# Tuning a minibinder against Pseudomonas FliT

A lone tryptophan sits among the aliphatic and charged side chains of one helical face of FliT, a flagellar protein from Pseudomonas. That face was the site for a 79-residue minibinder.

Target sequence: MSALHQIAHTCHALNEALEARDWVTIGQLDLGCRALVDEALVADQEDATALKANLEALMAVYRQLIDVASDERQSLVAEMSNINQAKQATKVYHLFS

Starting binder: MEETEEERLERIEKQLNMLDAYLKFSIMEWRIFAVILNGEDNGDDEEKREAEEKEAELKSKLEENSKEHSEFLSEAKRQ

The binder laid its first helix along the site, with the second adding contacts around FliT's Leu31 and Arg34. Every structure here, and every gain, loss or tie, is a computed estimate, not a measurement. Each variant was compared with its parent, the best design up to that point, and all swaps are in the binder.

## Ile12→Phe

Against the parent, Ile12→Phe likely tied on predicted binding. Isoleucine had rested on FliT's Leu76, whereas the larger ring met its Met80 and Val92 in a different binding arrangement. One hydrophobic contact seems to have substituted for another, and Ile12 stayed.

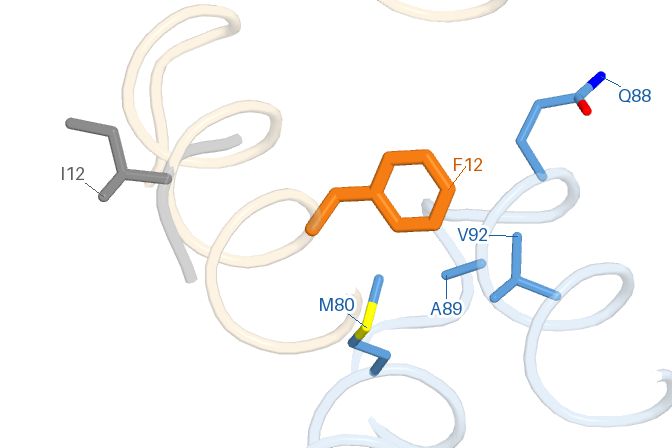
Ile12→Phe near FliT's Met80 and Val92, with the old binder overlaid on the new pose (old side chain gray, new orange, target residues blue). Dashes in these pictures mark polar contacts in a single prediction; the text counts only contacts that most of the models share.

## Glu5→Pro + Leu16→Arg + Arg31→Asn

This trio was predicted to weaken binding sharply. Leu16 had nestled among FliT's Trp23, Glu72 and Arg73, but arginine reached only Ala69. Asn31 gave up the target's Met59, and Pro5 merely grazed Met80. The binder shifted, losing its Glu6 salt bridge to FliT's Lys87. Proline can also disrupt a helix, so no single swap could be blamed.

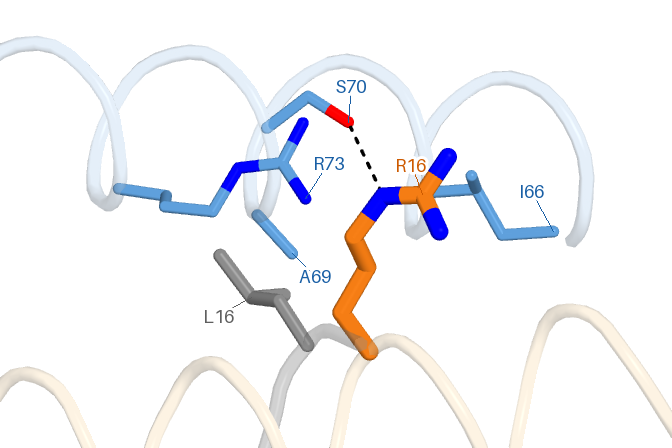
Leu16→Arg near FliT's Ala69 and Arg73, with the old binder overlaid on the new pose.

## Asp20→Glu + Trp30→Phe

Introducing Asp20→Glu + Trp30→Phe brought an improvement in predicted binding. Asp20 had only brushed FliT's Ile66, while the longer glutamate lay against Ser70 and formed a salt bridge with Arg73. Phe30 kept tryptophan's place among the target's Cys33, Val37, Leu55, Leu58 and Met59, trading Arg34 for Tyr62.

Elsewhere, binder Ile36 picked up FliT's Leu41, and binder Asn17 lost its hydrogen bond to Arg73. Better charge pairing or a better-fitting ring could explain the gain. Both swaps went into the new parent.

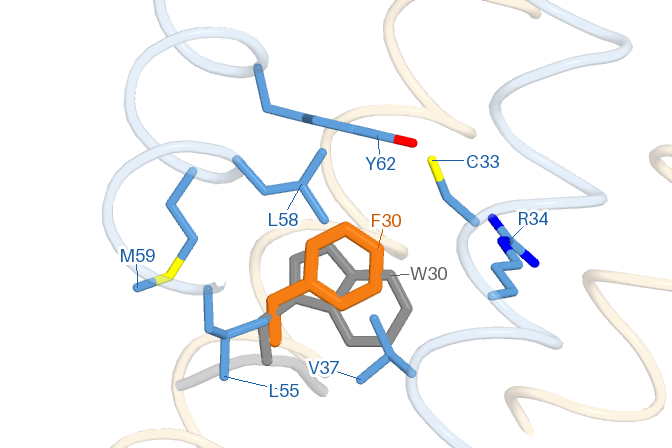
Trp30→Phe among FliT's Cys33, Val37, Leu55, Leu58, Met59 and Tyr62.

## Leu16→Asp

Modelled affinity following Leu16→Asp turned out lower. Aspartate kept none of leucine's contacts with FliT's Trp23, Glu72 and Arg73, and the binder docked differently. Together with the arginine result, this suggested that the spot wants a nonpolar side chain, even with charged neighbors.

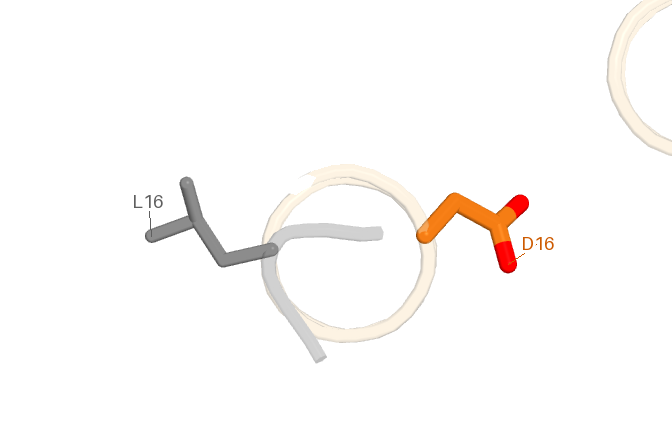
Leu16→Asp, with the old binder overlaid on the new pose and no target residue close enough to draw.

## Leu19→Lys

The Leu19→Lys variant probably bound less strongly, according to the prediction. Leucine had leaned on FliT's Trp23, but lysine ended up against Arg73 in an altered pose. Exchanging a hydrophobic contact for a neighbor of like charge was plausibly the cost.

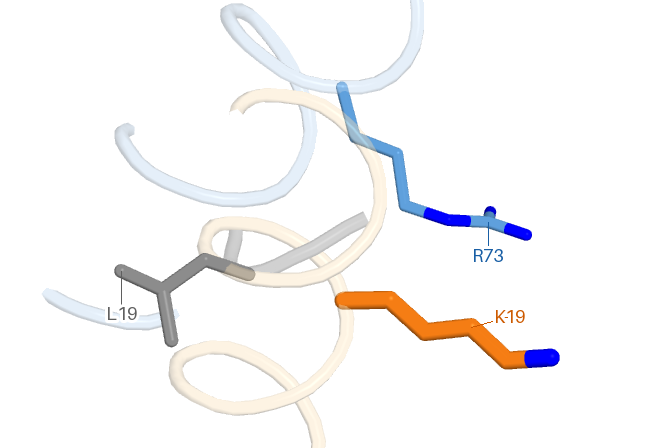
Leu19→Lys beside FliT's Arg73, with the old binder overlaid on the new pose.

## Gln15→Glu

Compared with the parent, Gln15→Glu likely lost on computed binding. Neither side chain had a lasting hold on the target. Binder Glu10 came off FliT's Met80 and binder Lys77 came off Val24, but these indirect changes offer no clear explanation.

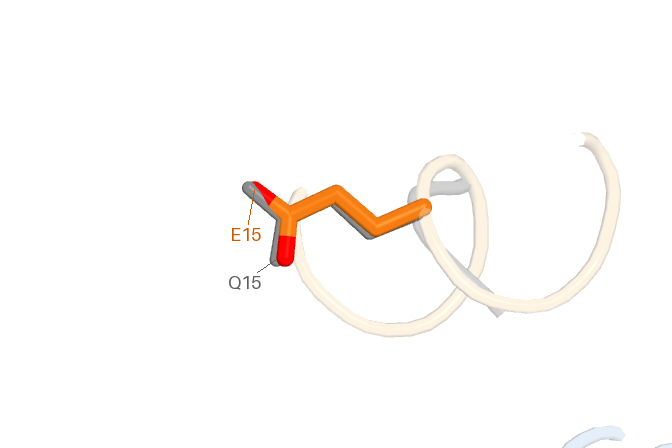
Gln15→Glu, with no target residue close enough to draw.

## Leu9→Ile

Leu9→Ile left predicted binding essentially unchanged. Isoleucine kept leucine's contacts with FliT's Glu79 and Met80 and added Leu76. Either aliphatic shape apparently suited this patch, and the parent kept Leu9.

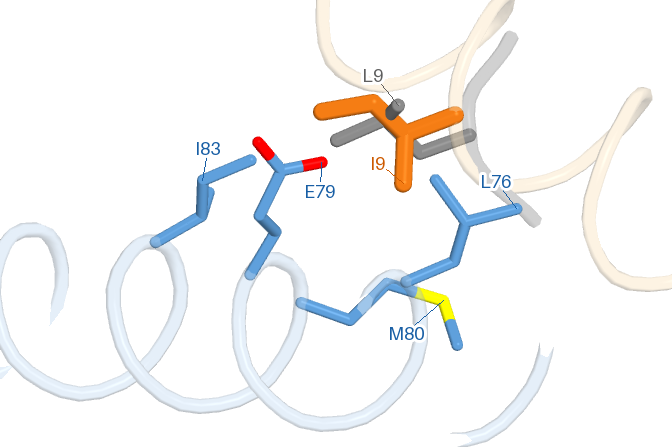
Leu9→Ile against FliT's Leu76, Glu79, Met80 and Ile83.

## Leu19→Lys + Asp41→Thr

Making these two swaps gave a decline in modelled binding. Lys19 again left FliT's Trp23 for Arg73 as the binder repositioned, and Thr41 lost aspartate's faint touch on the target's Thr49. The lysine had already been a setback alone, so it could account for this result.

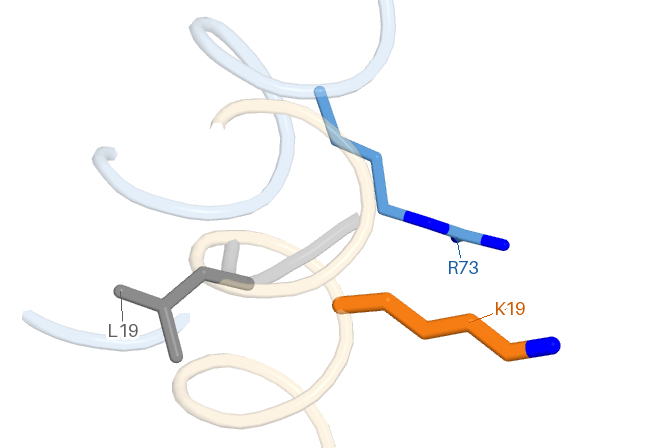
Leu19→Lys next to FliT's Arg73, with the old binder overlaid on the new pose.

## Met1→Ser

Predicted affinity after Met1→Ser came out higher. Neither residue at this terminal loop position engaged the target consistently, and binder Glu10 lost touch with FliT's Met80. The contacts do not explain the gain, but Ser1 was carried forward.

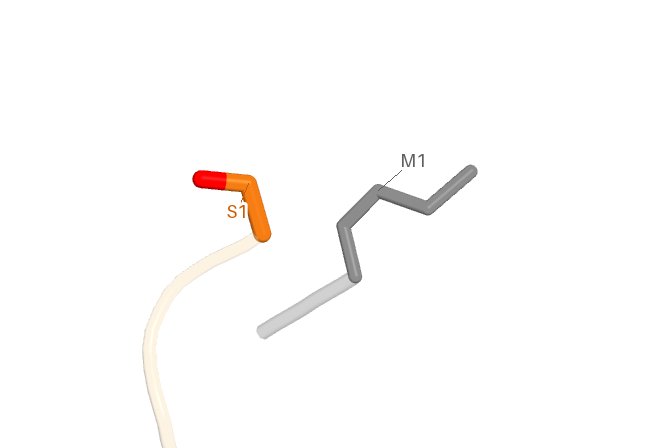
Met1→Ser, with no target residue near enough to show.

## Leu19→Lys + Ile27→Leu + Glu29→Val

This variant was predicted to bind far less strongly. In a rearranged complex, Lys19 had left FliT's Trp23 and sat near the positive Arg73. Leu27 lost isoleucine's hold on the target's Met59 and Tyr62. Val29 met those residues and Ile66 instead, whereas glutamate had been near FliT's Asp38. Removing that like-charge pairing did not rescue the combination.

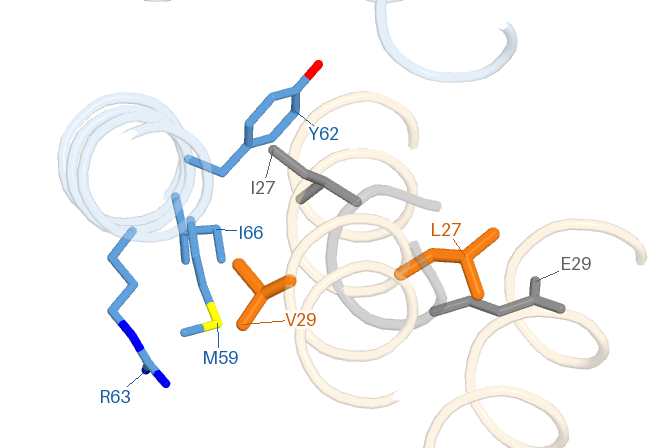
Glu29→Val and Ile27→Leu near FliT's Met59, Tyr62 and Ile66, with the old binder overlaid on the new pose.

## Glu2→Pro + Met18→Glu + Asp41→Thr

Against the parent, this set likely won on predicted binding. Positions 2 and 18 stayed off the target, Thr41 lightly brushed FliT's Ala48 and Thr49, and binder Ala34 gained Met59. Such small contact changes leave the cause unclear, and effects on the binder's own fold are possible. All three swaps entered the parent.

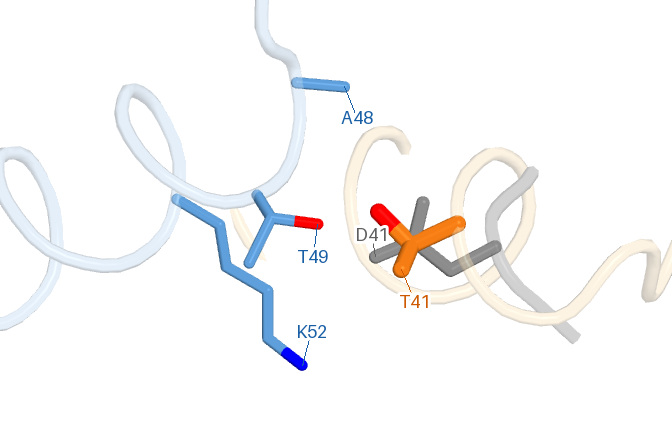
Asp41→Thr near FliT's Ala48, Thr49 and Lys52.

## Leu73→Lys

Leu73→Lys weakened modelled binding severely. On the binder's second helix, leucine had covered FliT's Gly27, Gln28 and Leu31, and lysine kept only the last two. Binder His69 gained a hydrogen bond to the Gly27 backbone, but binder Lys77 lost the target's Val24. Glycine leaves a shallow hollow on a helix, which leucine probably filled better than a flexible, charged chain.

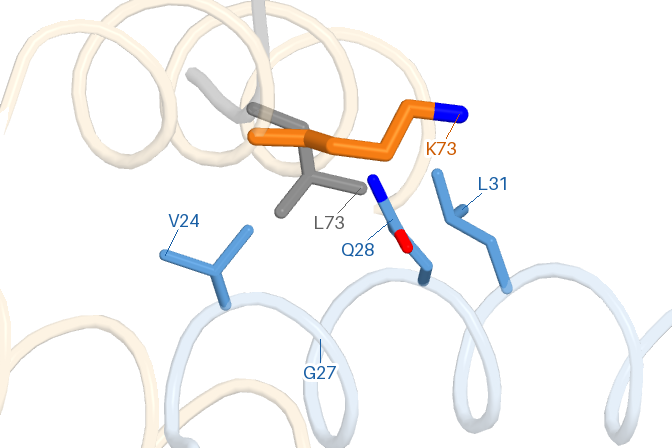
Leu73→Lys facing FliT's Val24, Gly27, Gln28 and Leu31.

## Phe33→Tyr + Ser66→Lys + Ser70→Trp

Introducing these swaps produced a steep decline in predicted binding. Tyr33 retained FliT's Val37 and Leu41 and added a hydrogen bond to Asp38, while Trp70 made fuller contact with Leu31 than serine had. However, Lys66 lost serine's hydrogen bond to the target's Arg34, and binder Phe30 slipped off Leu55. Crowding and a positive charge near that arginine are plausible causes, though neither was isolated.

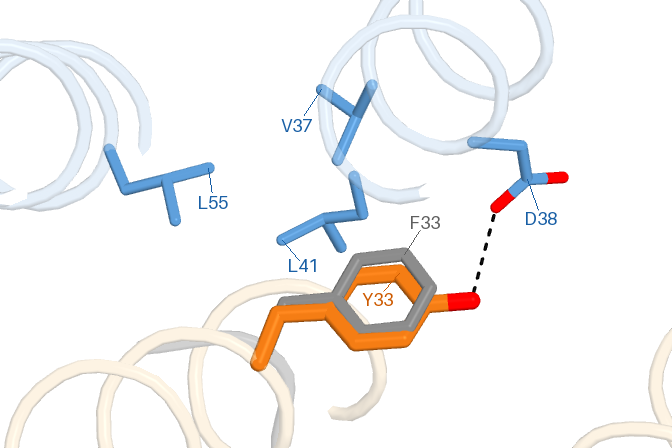
Phe33→Tyr beside FliT's Val37, Asp38, Leu41 and Leu55.

## Glu13→Asn + Leu62→Val

Computed affinity following Glu13→Asn + Leu62→Val turned out about the same. Asn13 lost the salt bridge to FliT's Arg73 and the contact with Val77, yet still lay against Arg73, Leu76 and Met80. Val62 only skimmed the target's Arg34, where leucine had rested. Binder Glu20 may have been partner enough for Arg73. Neither swap was kept.

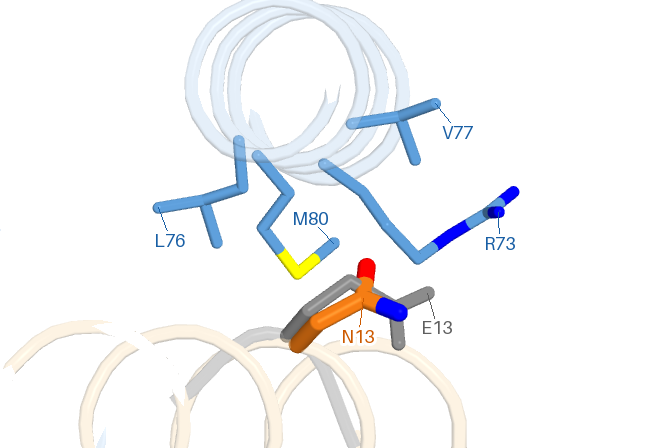
Glu13→Asn among FliT's Arg73, Leu76, Val77 and Met80.

## Lys24→Leu + Leu73→Thr

The Lys24→Leu + Leu73→Thr variant probably bound less strongly in the model. Leu24 touched FliT's Ile66 just as lysine had. Thr73 kept the target's Gln28 and Leu31 but missed Gly27. That echoed Lys73 and pointed to the loss of leucine, although Leu24 may have contributed.

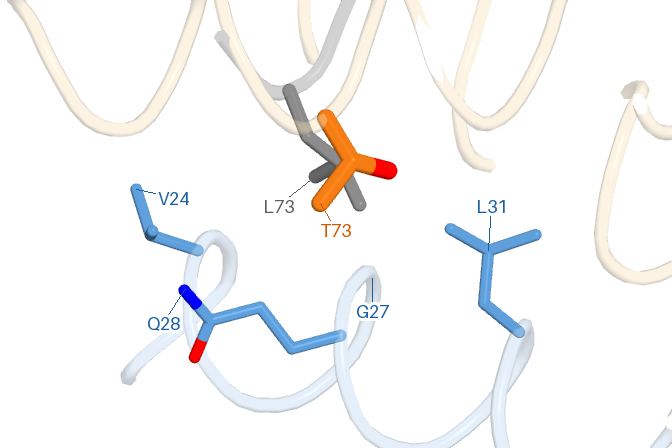
Leu73→Thr opposite FliT's Val24, Gly27, Gln28 and Leu31.

## Ser26→Trp

Against the parent, Ser26→Trp likely lost heavily on predicted binding. Serine had hydrogen-bonded to FliT's Asp30 and Arg34 while tucked against Tyr62. With tryptophan, the complex could not be modelled reliably, so its contacts are unknown. A bulky ring presumably cannot fit this tight polar spot.

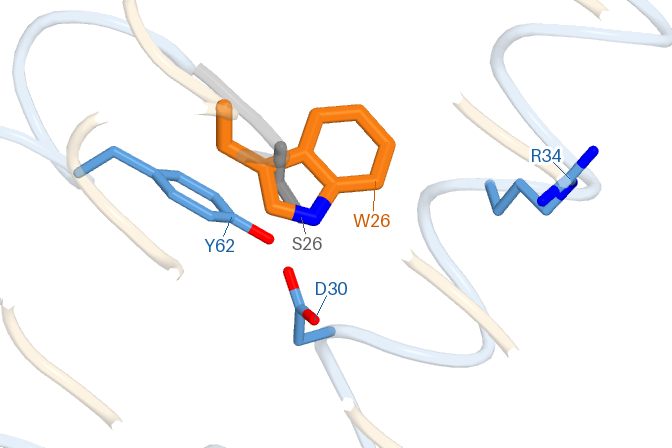
Ser26→Trp with FliT's Asp30, Arg34 and Tyr62.

## What FliT wants from a binder

The best design carried Met1→Ser + Glu2→Pro + Met18→Glu + Asp20→Glu + Trp30→Phe + Asp41→Thr. It was predicted to bind far better than the start, with a confidently modelled interface.

Final binder: SPETEEERLERIEKQLNELEAYLKFSIMEFRIFAVILNGETNGDDEEKREAEEKEAELKSKLEENSKEHSEFLSEAKRQ

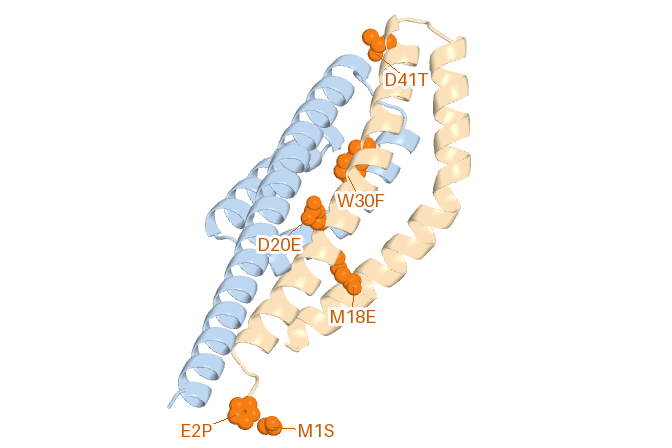
The final complex, with FliT pale blue, the binder pale orange and side chains that differ from the start as orange spheres.

The predictions favor a hydrophobic stripe along the binder's first helix. Leu16 and Leu19 meet FliT's Trp23, Leu23 and Ile27 flank its Tyr62, and Phe30 fills the patch around its Val37, Leu55 and Met59. Binder Phe33 and Leu37 extend the stripe to the target's Leu41, although not every member was tested. On the second helix, leucine is preferred at 73, over FliT's Gly27. Binder positions 9 and 12 tolerated other nonpolar shapes.

Among polar contacts, the models favor a small hydrogen-bonding residue at binder position 26, facing FliT's Asp30 and Arg34. Ser66 beside that arginine and Glu20 paired with the target's Arg73 also look worth keeping, though each was changed only alongside other swaps.

The predictions argue against charge at binder positions 16, 19 and 73, bulk at 26 and, for unclear reasons, glutamate at 15. An added hydrogen bond did not make up for a disturbed fit elsewhere.